The starting design was a 126-residue nanobody (VHH) modelled against a helix-turn-helix domain-containing protein.

Target sequence: MDAPEPSLTRHAALEPLLSVTELADYLGVPVQTVYDWRVHGKGPRAYRFGRRIKFAVSDVAAWLEARRDPPPSPPPGPVVPRRG

Starting nanobody: EVQLLESGGGEVQPGGSLRLSCAASGFTSSIRLYSWYRQAPGKQREWVSTINRRGSTYYAESVKGRFTISRDNAKNTLYLQMSSLRAEDTAVYYCAAITIVLDGSGSHLDKVYFYWGQGTLVTVKP

Structure prediction before any mutation:
């Protein structure tokens, strides 16, 4: 047990949170894909509310940005997507 | 490849309205998410709003009720209608298109591409 999970009181007002099925719909992927991410320790940061798991859209966005691949041609300063 | 071109930025008074546009061209059929981001001077870029392929819309709490994201599929154009503008909305607004490719099993992300527009400045004068 490393660090405690972060609270819902971040720098802004409470964000809308997505359930697993809502995250799957948000990304356009099968629900099982999101569950597989959870099983393998992958995917966006999640918050636990008892047995429920929720995702903040801003954390989903950050997770996608951390995984981005470099563009095929880097005309306007591509961001470094080393963790794709 | 996807190219994005933003327009519609400018100066407005508090309480005013603006509509931002983002024209997408190229291989747009693989895009899963269209988003708006903004970056105020001296701050990190922050997420504002997203519309997914199915047309579901999502908003940061700070803009909910004031901003509306929409998309015209026939024109491949993303919009952000901003109303009740405040000084804290002053920022460069960026359109983003996100492509997500799953691996052959469908269980893992294979590739994630972000395509960005050049940004359009919105200034809300006090």
């Amino acid at each position: 047990m490393d660090a405690p999970e972060p609270s819902l009181t971040r720098h802004a007002a409470l964000e809308p949170l997505l359930s697993v099925t809502e995250l799957a719909d948000y990304l356009g992927v099968p629900v099982q894909t999101v569950y597989d991410w959870r099983v393998h320790g992958k995917g966006p940061r999640a918050y636990r509310f008892g047995r429920r798991i929720k995702f903040a859209v801003s954390d989903v966005a950050a997770w996608l940005e951390a995984r981005r691949d470099p563009p095929p041609s880097p005309p306007p300063g591509p961001v470094v997507p080393r963790r794709g | 490849e996807v190219q994005l071109l933003e327009s519609g930025g400018g100066e407005v008074q508090p309480g005013g309205s603006l509509r931002l546009s983002c024209a997408a061209s190229g291989f747009t059929s693989s895009i899963r998410l269209y988003s708006w981001y903004r970056q105020a001077p001296g701050k990190q870029r922050e997420w504002v709003s997203t519309i997914n392929r199915r047309g579901s819309t999502y908003y940061a709490e700070s803009v909910k009720g004031r901003f509306t994201i929409s998309r015209d599929n026939a024109k491949n154009t993303l919009y952000l209608q901003m109303s009740s503008l405040r000084a804290e909305d002053t920022a460069v607004y960026y359109c983003a298109a996100i492509t997500i490719v799953l691996d052959g099993s469908g269980s893992h992300l294979d590739k994630v591409y972000f395509y960005w527009g050049q940004g359009t400045l919105v200034t809300v004068k006090p």

All structures and outcomes were computed, with each verdict resting on a predicted interface and no experiment. Numbering is sequential along each chain and follows no antibody scheme.

CDR1 and CDR2 gathered around the end of a target helix, where binder L33, T50 and Y58 lay against target Y26, and binder R54 formed a salt bridge with target D25. The long CDR3 covered a neighbouring surface that included target W37, W63 and L64, and paired its backbone with that of target D69. From the framework, W47 rested on target V57.

## Variant 1: L102F+F114K

Both replacements fell in CDR3, where L102 had touched target V29 and F114 had covered target L64, E65 and R68. The variant underperformed the starting design in silico, and no reliable pose emerged. Lysine near target R68, or a bulkier ring at binder position 102, may have been unfavourable.

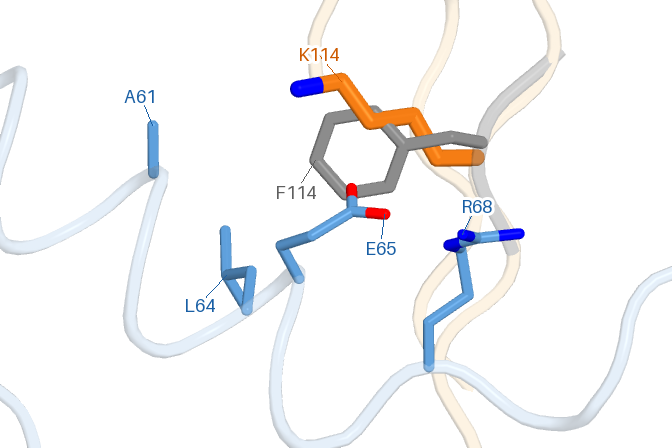
F114K beside target L64, E65 and R68, with the old side chain gray, the new one orange and target residues blue. The close-ups each come from a single predicted structure, whose polar contacts are dashed; only those that persist from model to model count as bonds in the text.

## Variant 2: L33I+Y58W

L33 in CDR1 and Y58 in CDR2 had both rested on target Y26, with the latter also reaching target L18. The modelled interaction got stronger, and both replacements were carried forward. I33 added contact with target L27, W58 kept the tyrosine's partners, and framework E61 gained a backbone hydrogen bond to target L14. Fuller hydrophobic packing probably outweighed some lost CDR3 contacts, though neither replacement was tested alone.

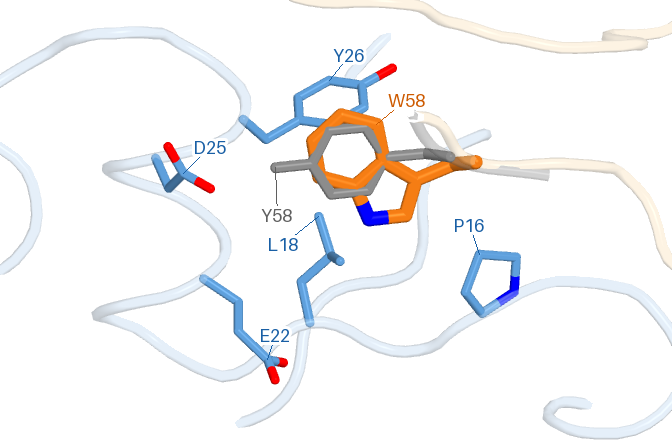
Y58W among target P16, L18 and Y26.

## Variant 3: W58L+V112Y

W58 had covered target L18 and Y26, while V112 in CDR3 had met target L64 and R68 and bonded to the D69 backbone. This pair underperformed the best design so far by a wide margin in silico and could not be placed with confidence. Leucine may have covered too little surface, or tyrosine may have crowded the valine's site.

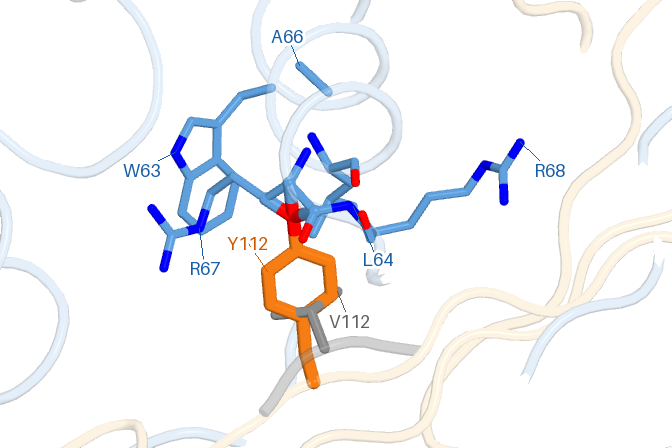
V112Y near target W63, L64, R67 and R68.

## Variant 4: S56R+F114V

S56 in CDR2 had only grazed target D25, whereas F114 had lain across target L64, E65 and R68. The variant outperformed the best design so far in silico and took its place. R56 formed a salt bridge with target D25, and V114 retained only target R68. The added charge pair was a plausible source of the gain, and a ring at position 114 appeared dispensable.

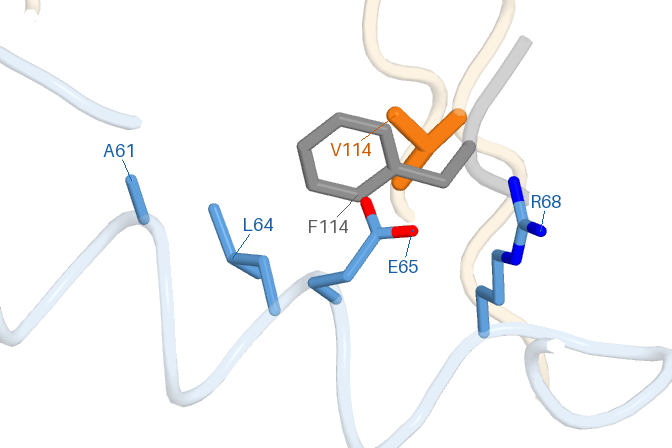
F114V alongside target L64, E65 and R68.

## Variant 5: N52L+R54N

Both CDR2 residues had engaged target D25, N52 through a hydrogen bond to its backbone and R54 through a salt bridge. The modelled interaction became much weaker, leaving the pose uncertain. Leucine's side chain cannot form hydrogen bonds and asparagine carries no charge, so both polar links were probably lost.

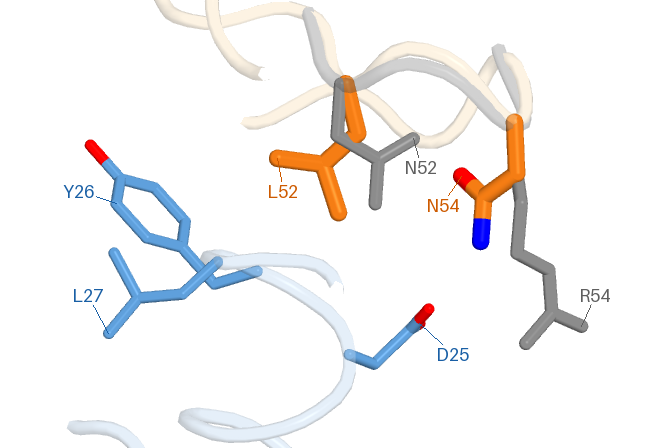
N52L+R54N laid onto the earlier design's pose, with target D25, Y26 and L27.

## Variant 6: R56Y+W58M

R56 had paired with target D25, and W58 had leaned on target P16 and Y26. In silico, the variant underperformed heavily. No dependable pose was available, but the likely costs were losing a positive charge beside an acidic surface and exchanging a broad ring for a flexible chain.

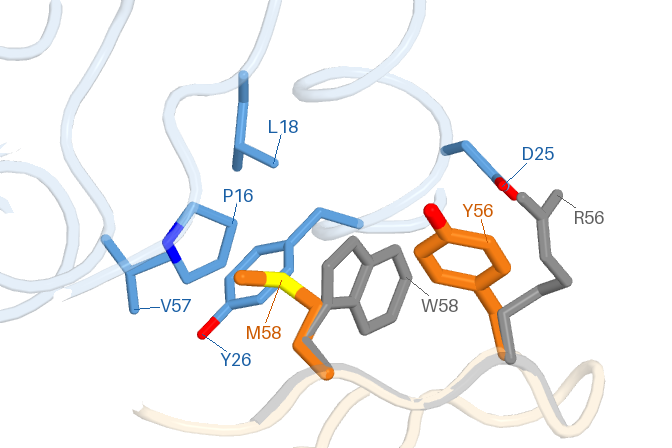
R56Y+W58M superposed on the earlier design's pose, near target P16, L18, D25 and Y26.

## Variant 7: R32Y+L102Y

R32 in CDR1 had hydrogen-bonded to the backbone of target G28, while L102 had brushed target V29, P30 and T33. A far weaker modelled interaction followed, with no settled binding position. Arginine suits the exposed carbonyls at a helix end, and tyrosine may have served them poorly, although added bulk at position 102 could also have mattered.

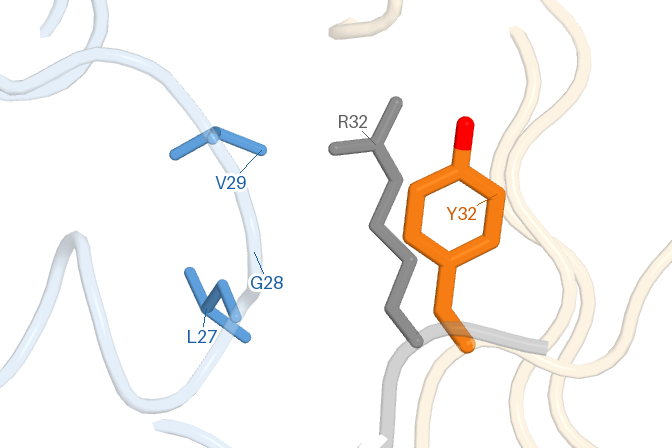
R32Y next to target L27, G28 and V29.

## Variant 8: W58S+Y113W

W58 had contacted target P16 and Y26, and Y113 in CDR3 had lain against target D69. The variant greatly underperformed in silico and gave no trustworthy pose. Leucine, methionine and serine at position 58 had now all accompanied large losses, suggesting a need for an aromatic ring, though each came with a second replacement.

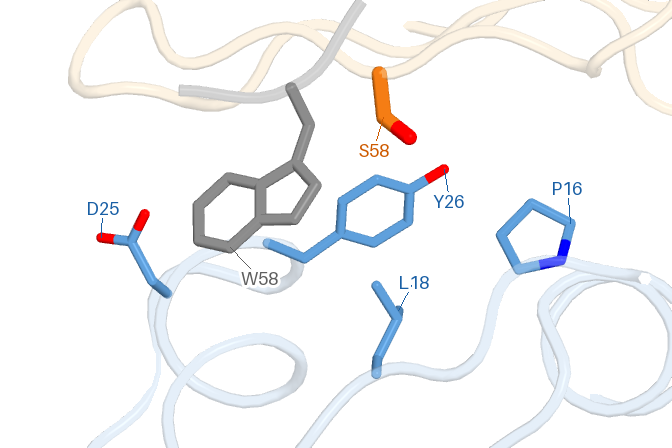
W58S facing target P16, L18 and Y26.

## Variant 9: G106L+V112Y

In CDR3, the G106 backbone had bonded to target T33, and V112 had nestled against target L64, R67 and R68 while pairing with D69. The modelled interaction weakened sharply. The pose shifted, L106 made no lasting contact, and Y112 met target W63 and R67 without the D69 backbone bond. Both variants carrying Y112 had fared badly, consistent with a site suited to a compact side chain.

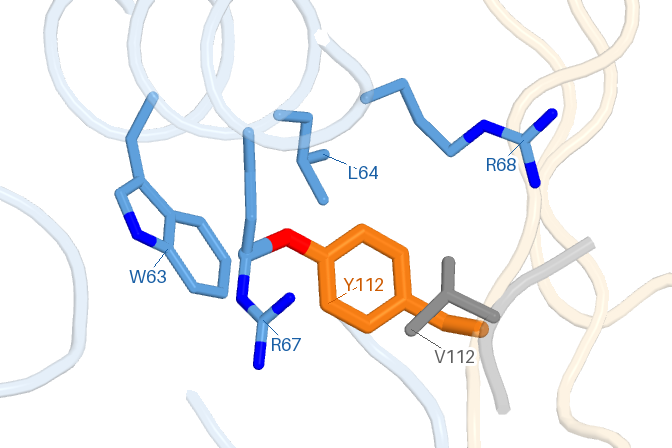
V112Y with target W63, L64, R67 and R68.

## Variant 10: N52R+Y59L

N52 had bonded to the backbone of target D25, while Y59, also in CDR2, had scarcely reached target P16. The pair underperformed markedly in silico. R52 kept the hydrogen bond and added a salt bridge to target D25, but the nanobody moved and R54 lost its own bridge. The new arginine may have displaced an existing partner of that aspartate.

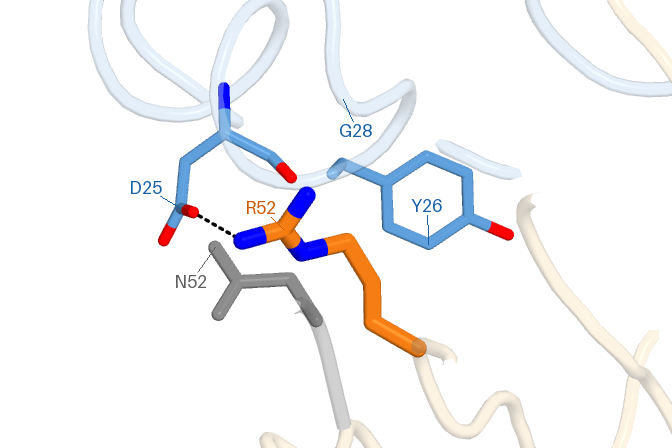
N52R beside target D25, Y26 and G28.

## Variant 11: S35A+R56D

S35 in CDR1 had lightly touched target Y26, and R56 had formed a salt bridge with target D25. With these replacements the modelled interaction was much weaker. Neither new residue held a steady contact, and in the shifted pose framework W47 left target E15 and P16. Repulsion between binder D56 and target D25 was a likely contributor.

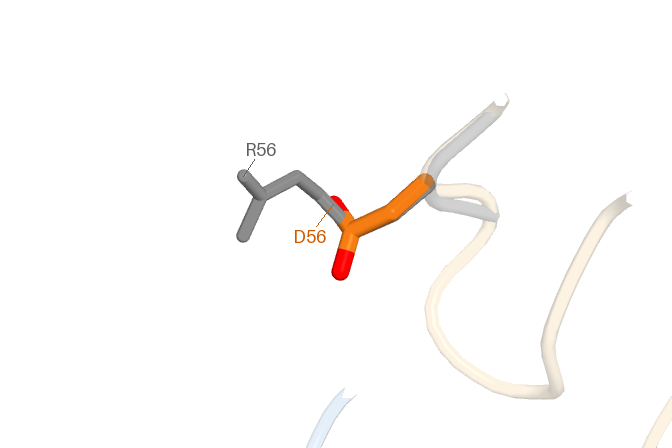
R56D with the old binder laid onto the new pose, where no target residue is close enough to be drawn.

## Variant 12: S107G+V114P

S107 in CDR3 had skimmed target T33, D36 and W37, and V114 had rested on target R68. The variant underperformed in silico. G107 made a backbone hydrogen bond to target K42 and P114 touched target R67 and R68, but binder G106 and L109 lost target T33 and W37, respectively. Glycine loosens a backbone and proline restricts it, so the loop may have settled less favourably.

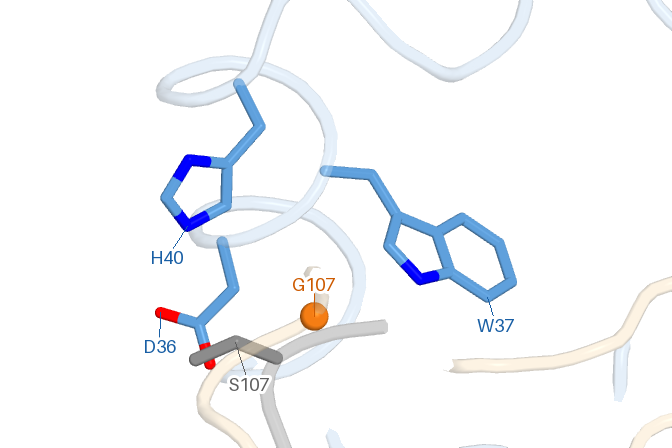
S107G near target D36, W37 and H40.

## Variant 13: R54L+L109F

R54 had paired with target D25, while L109 in CDR3 had sat among target W37, W63 and R67. The modelled interaction got substantially weaker. In an altered pose, L54 only grazed target D25 and F109 only brushed target K42. The salt bridge was gone, and phenylalanine may have been too large for the space beside the tryptophans.

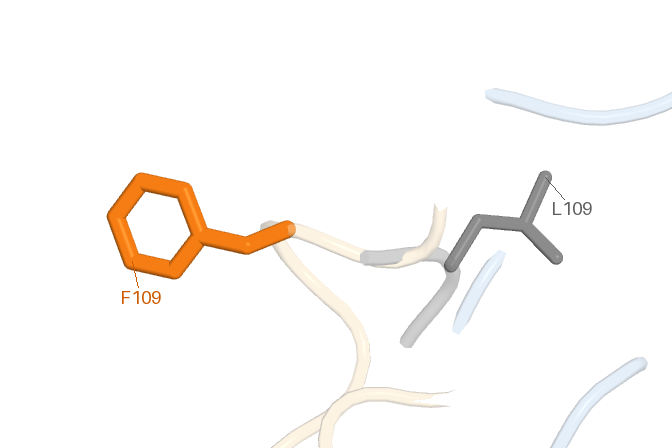
L109F with the old binder superposed on the new pose and no target residue near enough to show.

## Variant 14: N52H+L109I

N52 had bonded to the backbone of target D25, and L109 had contacted target W37, W63 and R67. This variant outperformed the best design so far in silico, and both replacements were kept. H52 lay against target Y26 and bonded to its backbone, while I109 added target V29 to the leucine's partners. Binder R32 moved from target G28 to the D25–L27 backbone, although R56 lost its bridge to target D25 and T50 its hydrogen bond to target Y26. A closer fit at either replaced position could have explained the gain.

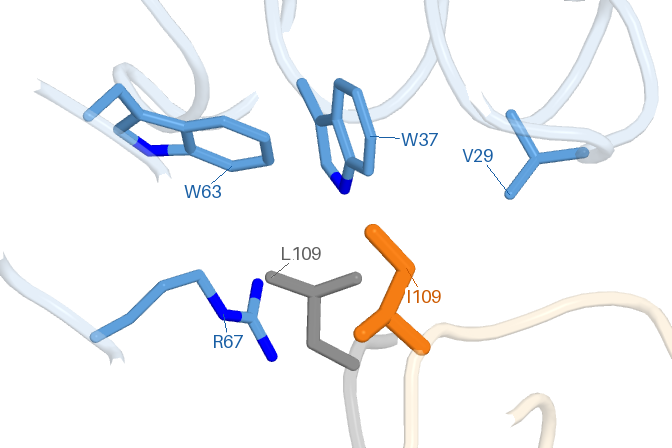
L109I among target V29, W37, W63 and R67.

## Variant 15: R32G+I109L

R32 had bonded to the backbone of target D25, Y26 and L27, and I109 had touched target V29, W37, W63 and R67. The result was a much weaker modelled interaction without a reliable pose. Because earlier designs had accommodated L109, removal of the arginine seemed the likelier cause.

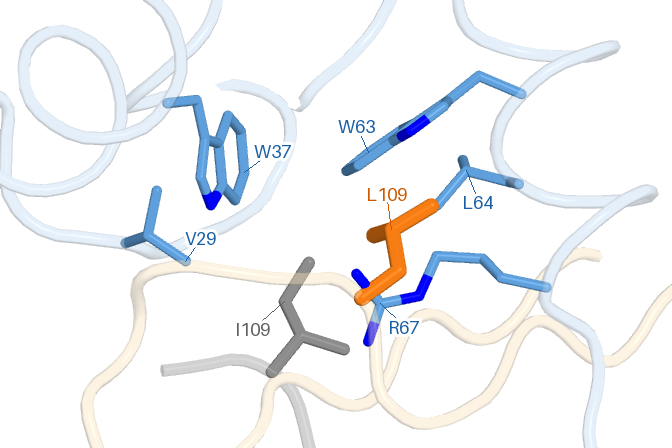
I109L laid onto the earlier design's pose, with target V29, W37, W63 and R67.

## Variant 16: R32I+H52S

R32 had held the target backbone from D25 to L27, and H52 had engaged target Y26. The variant underperformed severely in silico, and its placement was unresolved. Isoleucine offers no side-chain hydrogen bonds and serine has little reach, so the hold on this helix end probably loosened.

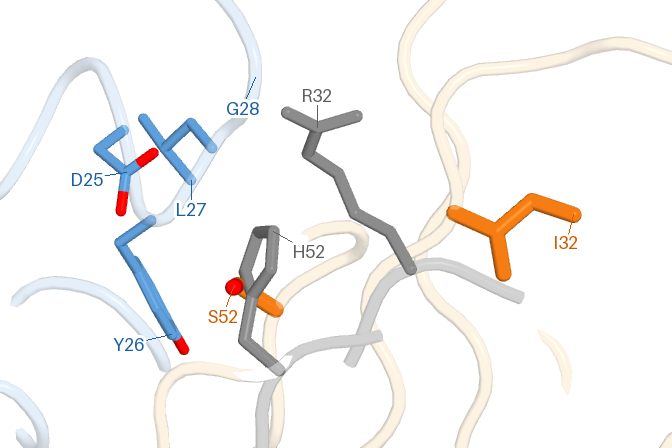
R32I+H52S around target D25, Y26, L27 and G28.

## Variant 17: I100D+Y113T

In CDR3, I100 had spanned target L27 and L64, and Y113 had lain on target D69. The modelled interaction weakened greatly, and no pose could be assigned confidently. Burying a charge between two leucines was probably costly, though losing the tyrosine ring may also have contributed.

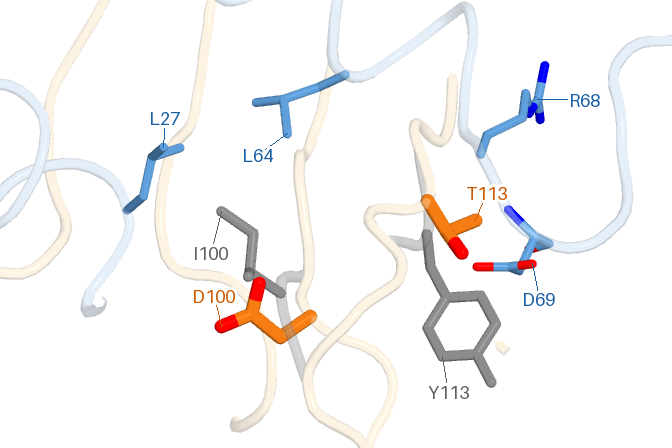
I100D+Y113T superposed on the earlier design's pose, with target L27, L64, R68 and D69.

## The final design and the target's preferences

Variant 14 was the best design overall. It carried L33I+N52H+S56R+Y58W+L109I+F114V, far outperformed the starting nanobody in silico, and had a confidently predicted interface.

Final sequence: EVQLLESGGGEVQPGGSLRLSCAASGFTSSIRIYSWYRQAPGKQREWVSTIHRRGRTWYAESVKGRFTISRDNAKNTLYLQMSSLRAEDTAVYYCAAITIVLDGSGSHIDKVYVYWGQGTLVTVKP

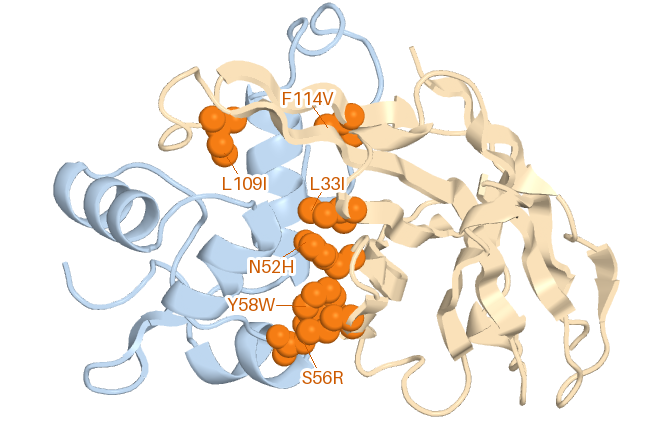
The final complex, with the target pale blue, the binder pale orange and side chains that differ from the start as orange spheres.

Since replacements always came in pairs, preferences at single positions remained inferences. Around target D25 and Y26, the predictions favoured hydrogen-bond donors aimed at the backbone, namely arginine at binder position 32 and histidine or asparagine at 52. They also favoured positive charges at 54 and 56, which finally paired with target D25 and E22. Beside these, binder I33 and a large aromatic residue at 58 covered target Y26, with framework W47 extending the packing to target P16 and V57.

Along CDR3, the predictions favoured compact aliphatic side chains: I100 against target L27 and L64, I109 against target W37 and W63, and V112 where the backbone paired with target D69. Valine sufficed at 114. They disfavoured variants that removed the arginines at 32, 54 or 56, shrank position 58 to a non-aromatic residue, introduced aspartate at 56 or 100, or placed aromatic rings at 102, 109 or 112.